# Minibinder substitutions against a Eubacteriales peptidase S24/S26A/S26B/S26C domain-containing protein

The target is a peptidase S24/S26A/S26B/S26C domain-containing protein from Eubacteriales.

Target sequence: MKVVDNESYLKEMLFLLQENRQIAIPVSGNSMTPFLCGGRDFVILRKCEKNELRTGDIVLYQRIQGQFVLHRIQKIRGQNFYAIGDAQSVVEGPISVERICGKVYGIQRKGRWLGHRNFFDWFFKKIWIHVIPLRRHILIIWNRIHFSLAFCFQKCGKQI

Starting binder sequence: MEVDYKKFFEKYPDYFKGDGIILLFGDDPSEEVPEEYLDYFRYDKELKLWVIRFTEESLKEFVKYYREFKKKQ

Structure prediction before any mutation:
């Protein structure tokens, strides 16, 4: 699985998105873990209209500093939105909706394309975005459980 | 212009296992792209779907000519 992190080719992809083409790209980074993992997963992107954006959608947008970010919409307020990675506890925003380059319409997770009734998609879209105040504590407890299990098995110390 | 990538994946499960950037066309690319790129498209008649895979460098080259071709139309 290939990681995408080069701004130069992303500008070409923006043009193709503006031409209403669907583009499959690999997920990079770990800010959307455990739902999406860099080096493992793919997303299908397409241009969307501003009125199609909903809380819980995953969007590709460009920060003022130039980074391309794939994060979940936490809320929309007028011409701005607020976003957060699923592995993060601090909301980013306000961000202009004009910075959105595309919306995720398809997800390949662990080599399988997600359908309408996927529990993890539903959970992260509908539940996880509403527990942001508790998220830091939940992630700390989760990480301690996984670290302890990985240590006890002493297999390979894999990333969790 | 919306294409059914899910039916393509079910029919060709190994196509997304590689690396690269994948572009999907729901219409015949012969009128939209330079002739030299047509041989790189994979076409499925039942799905009416054309798919092409790029590296980062080849995508940049393609988009350069794709922009020029679109202007002539």
């Amino acid at each position: 699985m290939k990681v995408v992190d080069n701004e130069s080719y992303l500008k070409e992809m923006l043009f193709l998105l503006q031409e209403n083409r669907q583009i499959a790209i690999p997920v990079s980074g770990n800010s959307m873990t455990p739902f999406l993992c860099g080096g493992r997963d793919f997303v299908i992107l397409r241009k969307c209209e501003k009125n199609e954006l909903r809380t819980g959608d995953i969007v590709l947008y460009q920060r003022i500093q130039g980074q391309f970010v794939l994060h979940r919409i936490q809320k929309i307020r007028g011409q701005n939105f607020y976003a957060i990675g699923d592995a993060q506890s601090v909301v980013e925003g306000p961000i202009s909706v004009e910075r959105i380059c595309g919306k995720v319409y398809g997800i390949q997770r662990k080599g399988r394309w997600l359908g309408h009734r996927n529990f993890f998609d539903w959970f992260f879209k509908k539940i996880w975005i509403h527990v942001i105040p508790l998220r830091r504590h939940i992630l700390i407890i989760w990480n301690r459980i996984h670290f302890s299990l990985a240590f006890c098995f002493q297999k390979c110390g894999k990333q969790i | 212009m919306e294409v059914d990538y899910k039916k393509f994946f079910e029919k060709y499960p190994d196509y997304f296992k590689g690396d690269g950037i994948i572009l999907l066309f729901g219409d015949d690319p012969s009128e939209e792209v330079p002739e030299e790129y047509l041989d790189y498209f994979r076409y499925d008649k039942e799905l009416k779907l054309w798919v092409i895979r790029f590296t980062e460098e080849s995508l940049k080259e393609f988009v350069k000519y794709y922009r020029e071709f679109k202007k002539k139309q």

All structures and binding outcomes here are computed predictions, not measurements.

## The target's helical face and Arg21

The first trial makes E32R in the starting binder, the initial parent sequence. Binder Glu32 lies in a loop and forms a salt bridge with target Arg21. The substitution is expected to reduce affinity. Arg32 puts a positive charge near Arg21, probably turning attraction into repulsion.

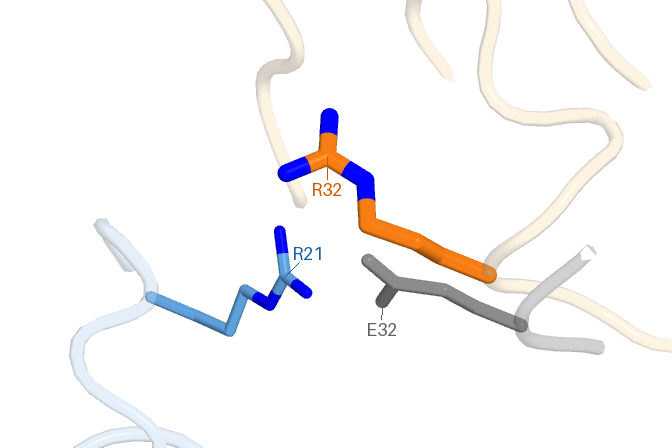
E32R beside target Arg21, with the old side chain in gray, the new one in orange and target residues in blue. In every panel, a dashed line is a polar contact in that particular model; only those that persist from model to model count as bonds in the text.

L59Y changes a leucine in the binder's third helix that rests against target Tyr9. It is predicted to weaken binding greatly. Tyr59 reaches target Tyr9, Glu12, Met13 and Leu16 and hydrogen-bonds to the Met13 backbone, while binder Lys60 loses its packing on target Glu12. The added contacts do not explain the result, though the ring may be too bulky here.

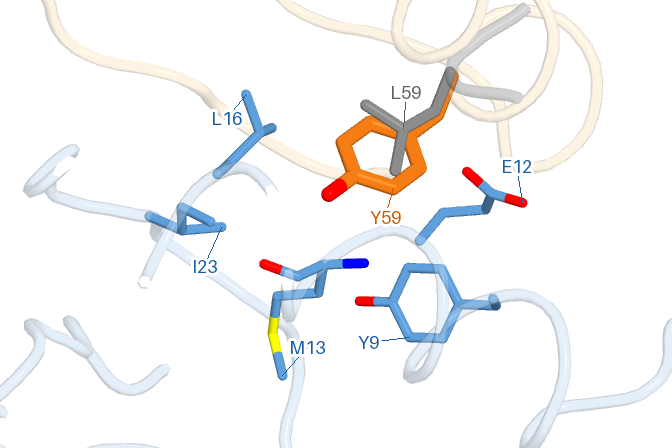
L59Y with target Tyr9, Glu12, Met13, Leu16 and Ile23.

G20L adds a side chain to a binder loop that only grazes target Ala24, Pro26 and Phe42. The change is predicted to be neutral and is not kept. Leu20 makes equally little contact, suggesting that its hydrophobic surface finds nothing to pack into.

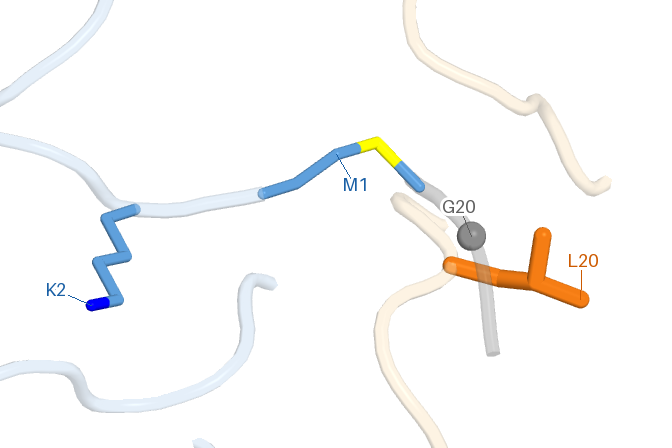
G20L with target Met1 and Lys2.

K70D replaces the lysine near the end of the binder's third helix that pairs with target Glu19. The variant is a poorer predicted binder. Asp70 has no stable contact with the target, and binder Tyr66 loses its packing on target Leu16. A short, acidic side chain seems ill suited to facing a glutamate.

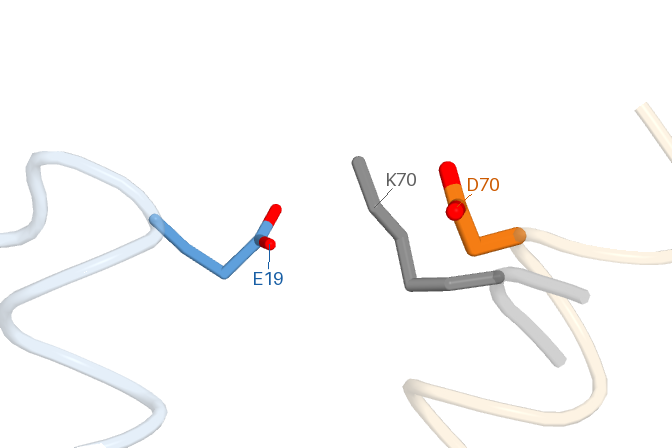
K70D with target Glu19.

The next trial combines Y5N and Y66R. Binder Tyr5, in the first helix, lies against target Ile44, while binder Tyr66 covers target Phe15, Leu16 and Glu19 and hydrogen-bonds to Arg21. Together they are predicted to be deleterious. Asn5 trades packing for a hydrogen bond to target Gln22. Arg66 keeps the Phe15 contact and forms a salt bridge with Glu19, but sits near the like-charged Arg21. Lost aromatic packing or repulsion could be responsible, and the effects of the two substitutions cannot be separated.

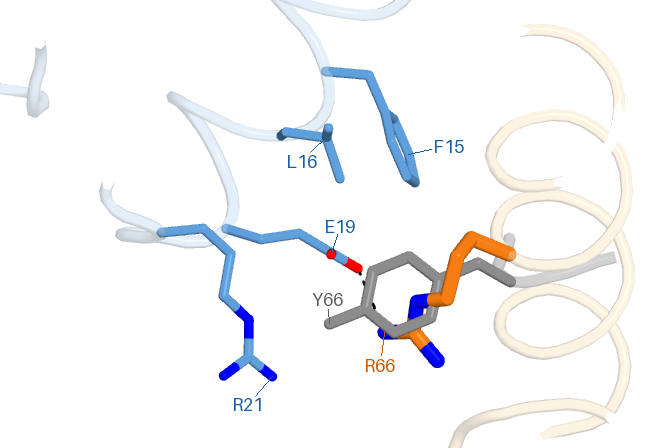
Y66R with target Phe15, Leu16, Glu19 and Arg21.

## The binder strand and the neighboring helix

Binder Leu23, on the strand that pairs with the target, fits against target Leu16 and Arg21. Enlarging it with L23F is expected to reduce affinity sharply. Phe23 still touches Leu16, but contacts target Ile23 in place of Arg21. Since both side chains are hydrophobic, the likely problem is size or shape.

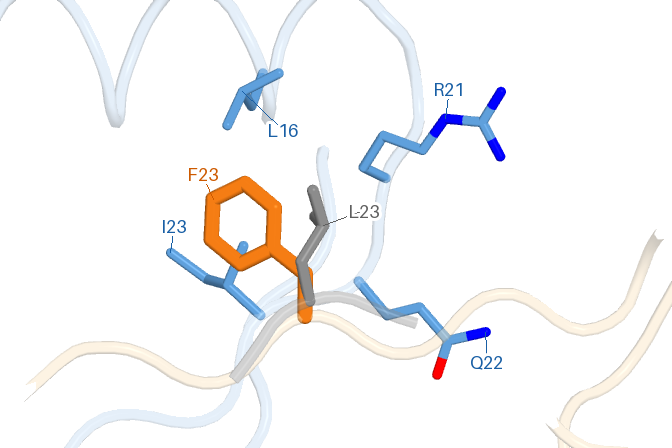
L23F with target Leu16, Arg21, Gln22 and Ile23.

On the same strand, F25A removes the binder ring that lies against target Arg21. Predicted binding weakens. Ala25 scarcely reaches the arginine, and binder Tyr66 loses contact with target Leu16. An aromatic face can shelter arginine's long side chain and interact with its charge, which a methyl group probably cannot match.

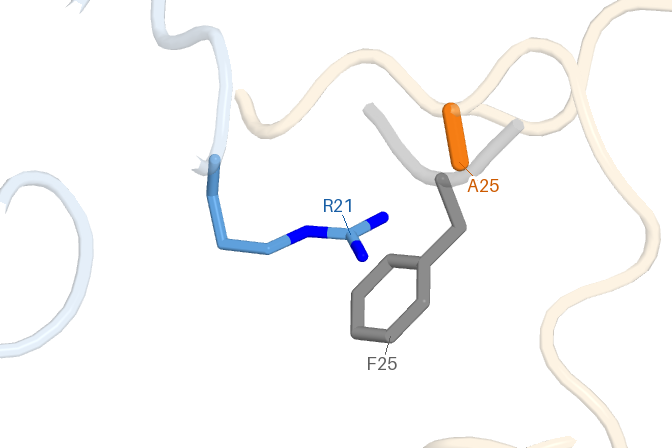
F25A with target Arg21.

L59Q returns to the binder leucine against target Tyr9. The result is a much poorer predicted binder. The complex cannot be modelled with confidence, so no contacts can be assigned to Gln59. Taken with L59Y, this suggests that the position needs a side chain that is both compact and nonpolar.

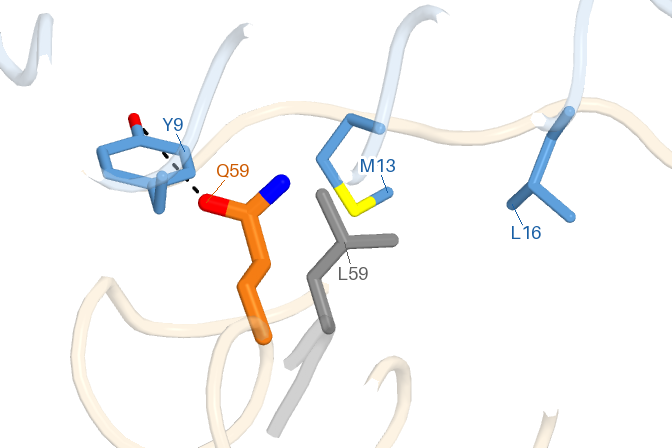
L59Q with target Tyr9, Met13 and Leu16.

F25W exchanges the binder phenylalanine on target Arg21 for tryptophan. It is expected to enhance affinity, and the variant becomes the parent sequence. Trp25 lies against the same arginine, plausibly offering a broader, more electron-rich face, which fits the order of alanine, phenylalanine and tryptophan here. Elsewhere in this model, binder Glu56 comes close to the like-charged target Glu7.

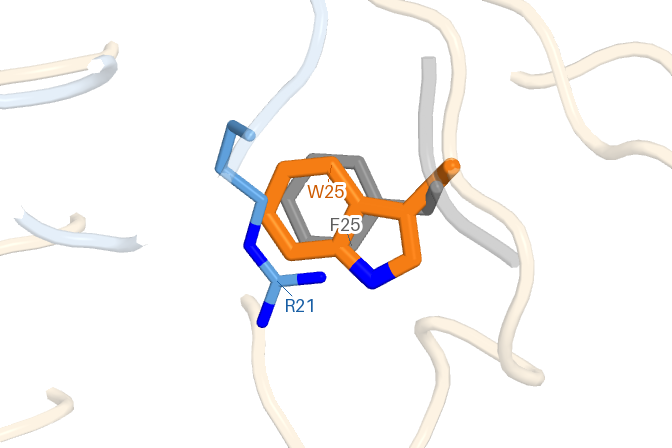
F25W with target Arg21.

In the new parent sequence, binder Leu23 contacts target Leu16 and Ile23. L23Q is predicted to be strongly deleterious. The binder shifts, with Gln23 touching target Met13 and Ala24 and hydrogen-bonding to the Ala24 backbone. The backbone pairing of binder Ile22 with Ala24 disappears. The amide may compete with that pairing while fitting poorly among nonpolar neighbors. Together with L23F, this points to a site selective for both shape and hydrophobicity.

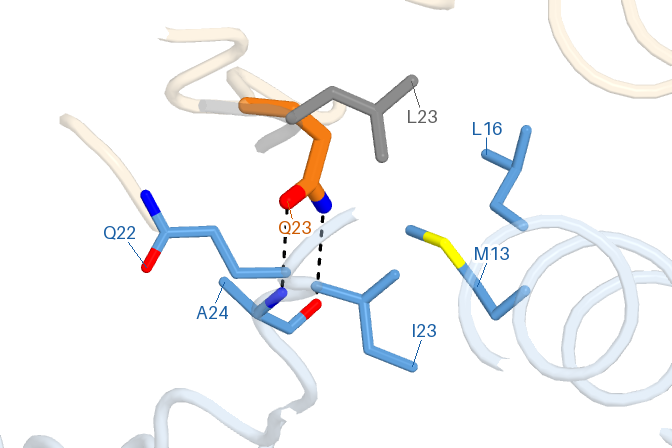
L23Q with target Met13, Leu16, Gln22, Ile23 and Ala24.

## The target's sheet and its edge

Y5I is next tried together with E32R. Binder Tyr5 now hydrogen-bonds to target Gln22 and touches Ile44, Tyr105 and Trp113, while binder Glu32 still pairs with target Arg21. The combination is predicted to weaken binding. Ile5 keeps only the Ile44 and Trp113 contacts, and Arg32 again faces a like charge. Because E32R was unfavorable alone in the starting binder, it could account for the loss, leaving the effect of Y5I uncertain.

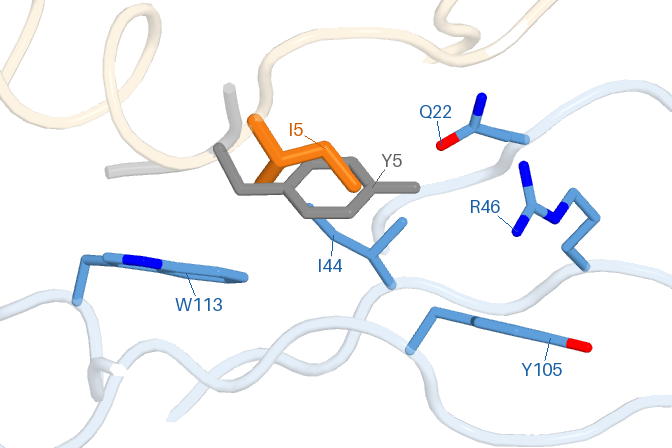
Y5I with target Gln22, Ile44, Arg46, Tyr105 and Trp113.

F16Y adds a hydroxyl to a binder loop residue that rests on target Phe42 and Gln108. This is expected to reduce affinity. Tyr16 keeps Phe42 but leaves Gln108, lying instead against target Tyr9, Ile25 and Pro26. The original site may accommodate a polar group poorly, displacing the ring.

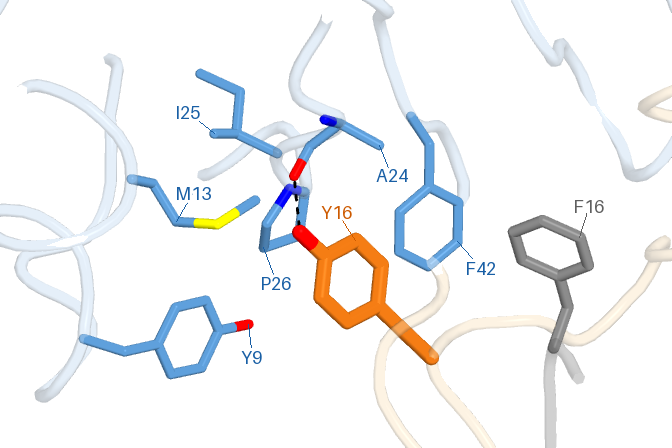
F16Y with target Tyr9, Ala24, Ile25, Pro26 and Phe42, the old binder overlaid on the new pose.

I22V shortens a binder strand residue that both packs against target Ala24 and pairs with it through the backbone. The variant is a better predicted binder and is carried forward as the parent sequence. Val22 retains the backbone pairing but gives up the packing. Elsewhere, the backbone of binder Met1 gains a hydrogen bond to target Gln22, and binder Lys60 settles against target Tyr9. The contacts offer no clear explanation, although a smaller branched residue may let the strands sit together more easily.

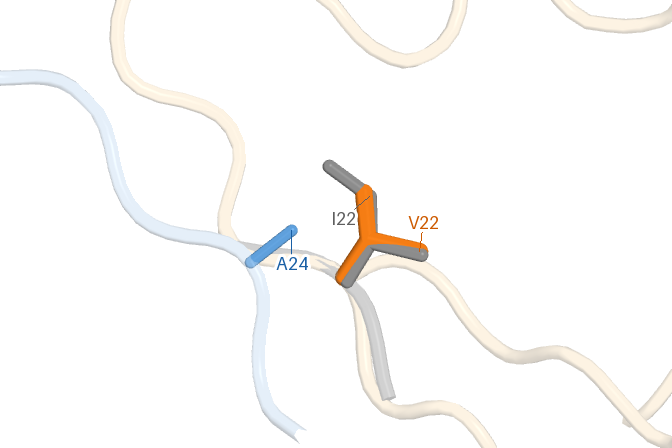
I22V with target Ala24.

Binder Phe9, in the first helix, nestles among target Ile44, Ile107, Gln108 and Trp113. F9Q is predicted to be deleterious. Gln9 hydrogen-bonds to target Gln108, Trp113 and the Gly111 backbone, but of the old packing only that on Trp113 remains. The new bonds apparently do not make up for removing a large ring from this patch.

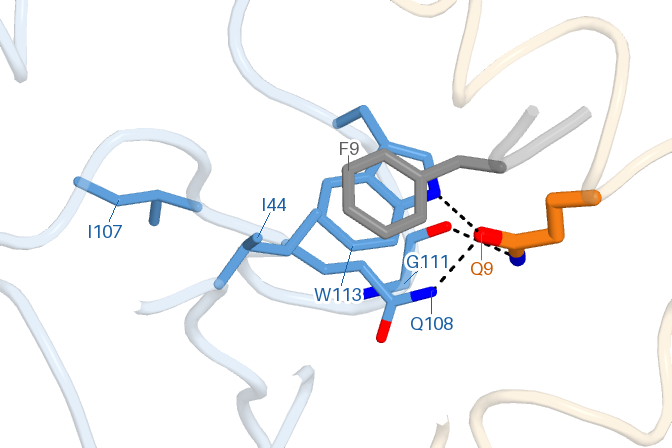
F9Q with target Ile44, Ile107, Gln108, Gly111 and Trp113.

## Around target Tyr9 and Gln108

I21T and K60R are made together. Binder Ile21, on the strand, contacts target Tyr9 and Ile23, and binder Lys60, on the third helix, lies along target Tyr9 and Glu12. A large reduction in affinity is expected. Thr21 hydrogen-bonds to Tyr9 and Arg60 to target Ser8, but both lose the earlier packing, and binder Phe9 leaves target Ile44. Trading nonpolar contact around Tyr9 for polar bonds may be costly, though neither substitution is tested alone.

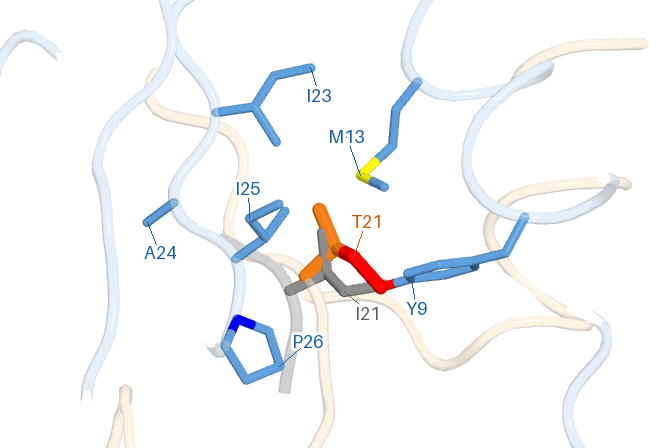
I21T with target Tyr9, Met13, Ile23, Ala24, Ile25 and Pro26.

Another trial pairs G20N with E56K. Binder Gly20 hardly meets the target, whereas binder Glu56, in the third helix, hydrogen-bonds to target Ser8, packs against Tyr9 and sits near the negatively charged Glu7. The pair is predicted to strengthen binding, and both substitutions enter the parent sequence. Asn20 remains at the margin of the interface. Lys56 keeps the Tyr9 contact and forms a salt bridge with Glu7, while binder Lys60 takes up a hydrogen bond to Ser8. Turning repulsion into attraction is a plausible explanation, but the trial does not isolate it from an effect of Asn20 on the loop.

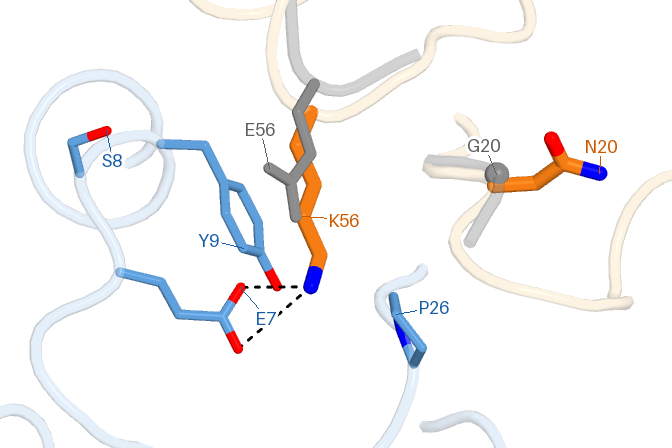
E56K and G20N with target Glu7, Ser8, Tyr9 and Pro26.

F16H alters the binder ring that now contacts target Ala24, Phe42 and Gln108. It yields a poorer predicted binder. His16 stays on Phe42 and Gln108 and adds a hydrogen bond to the latter, but loses Ala24. Binder Met1 and Tyr5 also lose their hydrogen bonds to target Gln22. As with F16Y, a more polar ring seems to suit this site less well than phenylalanine.

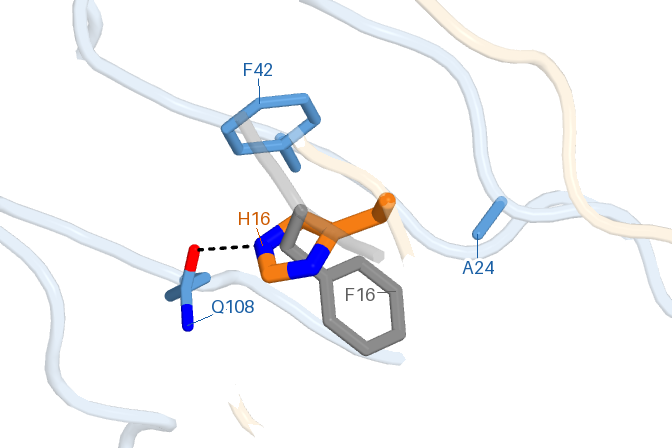
F16H with target Ala24, Phe42 and Gln108.

F9Y adds a hydroxyl to the binder ring lying among target Ile44, Ile107, Gln108 and Trp113. It is predicted to be neutral, so the parent sequence keeps Phe9. Tyr9 of the binder leaves the isoleucines, packs against target Gln108, Gly111, Arg112 and Trp113, and hydrogen-bonds to the Gly111 backbone. Gln9 made a similar bond and fared worse, which suggests that keeping an aromatic ring matters more.

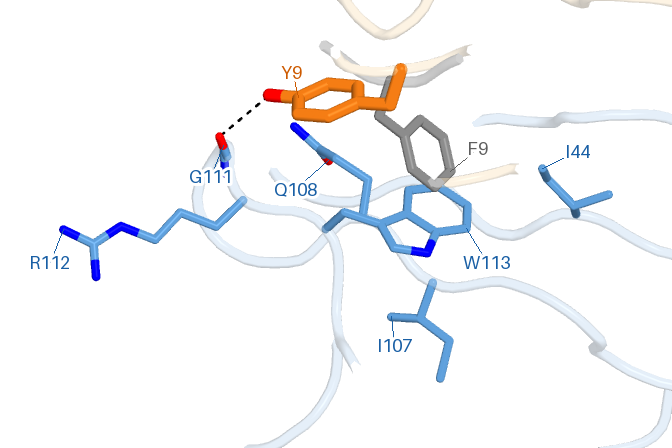
F9Y with target Ile44, Ile107, Gln108, Gly111, Arg112 and Trp113.

## The complex as a whole

The best design carries G20N, I22V, F25W and E56K. It is a far better predicted binder than the starting sequence, and its interface is modelled with confidence.

Final binder sequence: MEVDYKKFFEKYPDYFKGDNIVLLWGDDPSEEVPEEYLDYFRYDKELKLWVIRFTKESLKEFVKYYREFKKKQ

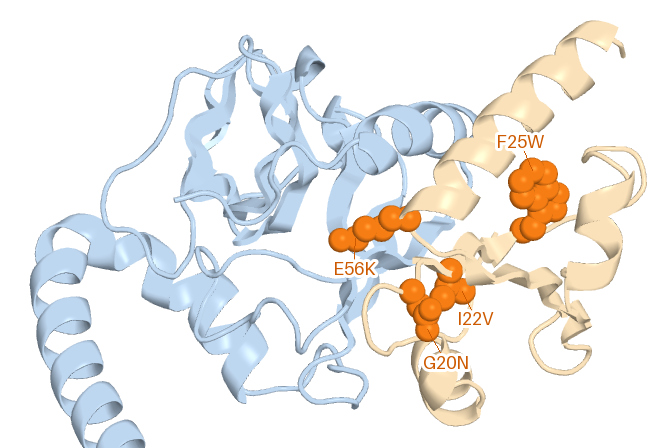
The final complex, with the target in pale blue, the binder in pale orange and the side chains that differ from the start as orange spheres.

The predictions favor a central binder strand whose residues 22 and 24 pair through the backbone with target Ala24 and Gln22, with valine preferred to isoleucine at 22. Binder positions 23 and 59 are especially sensitive. Leucine suits both, against target Leu16 and Tyr9 respectively, and the aromatic and polar replacements tried carry large predicted penalties.

Target Arg21 is best met by a broad aromatic ring at binder position 25 and an acidic residue at 32, with binder Asp27 also forming a salt bridge. Positive charge beside it is best avoided. The acidic residues around the target's helix call for the opposite: lysine at binder position 70 for Glu19 and, on evidence from a paired substitution, lysine at 56 for Glu7.

On the sheet side, the models favor phenylalanine or tyrosine at binder position 9, against target Trp113, and phenylalanine at 16, against target Phe42. Binder Tyr5, Ile21, Lys60 and Tyr66 are reasonable to retain, though they were changed only in combinations, while position 20 appears tolerant. Across this interface, giving up well-fitted nonpolar packing for extra hydrogen bonds is generally predicted to weaken binding.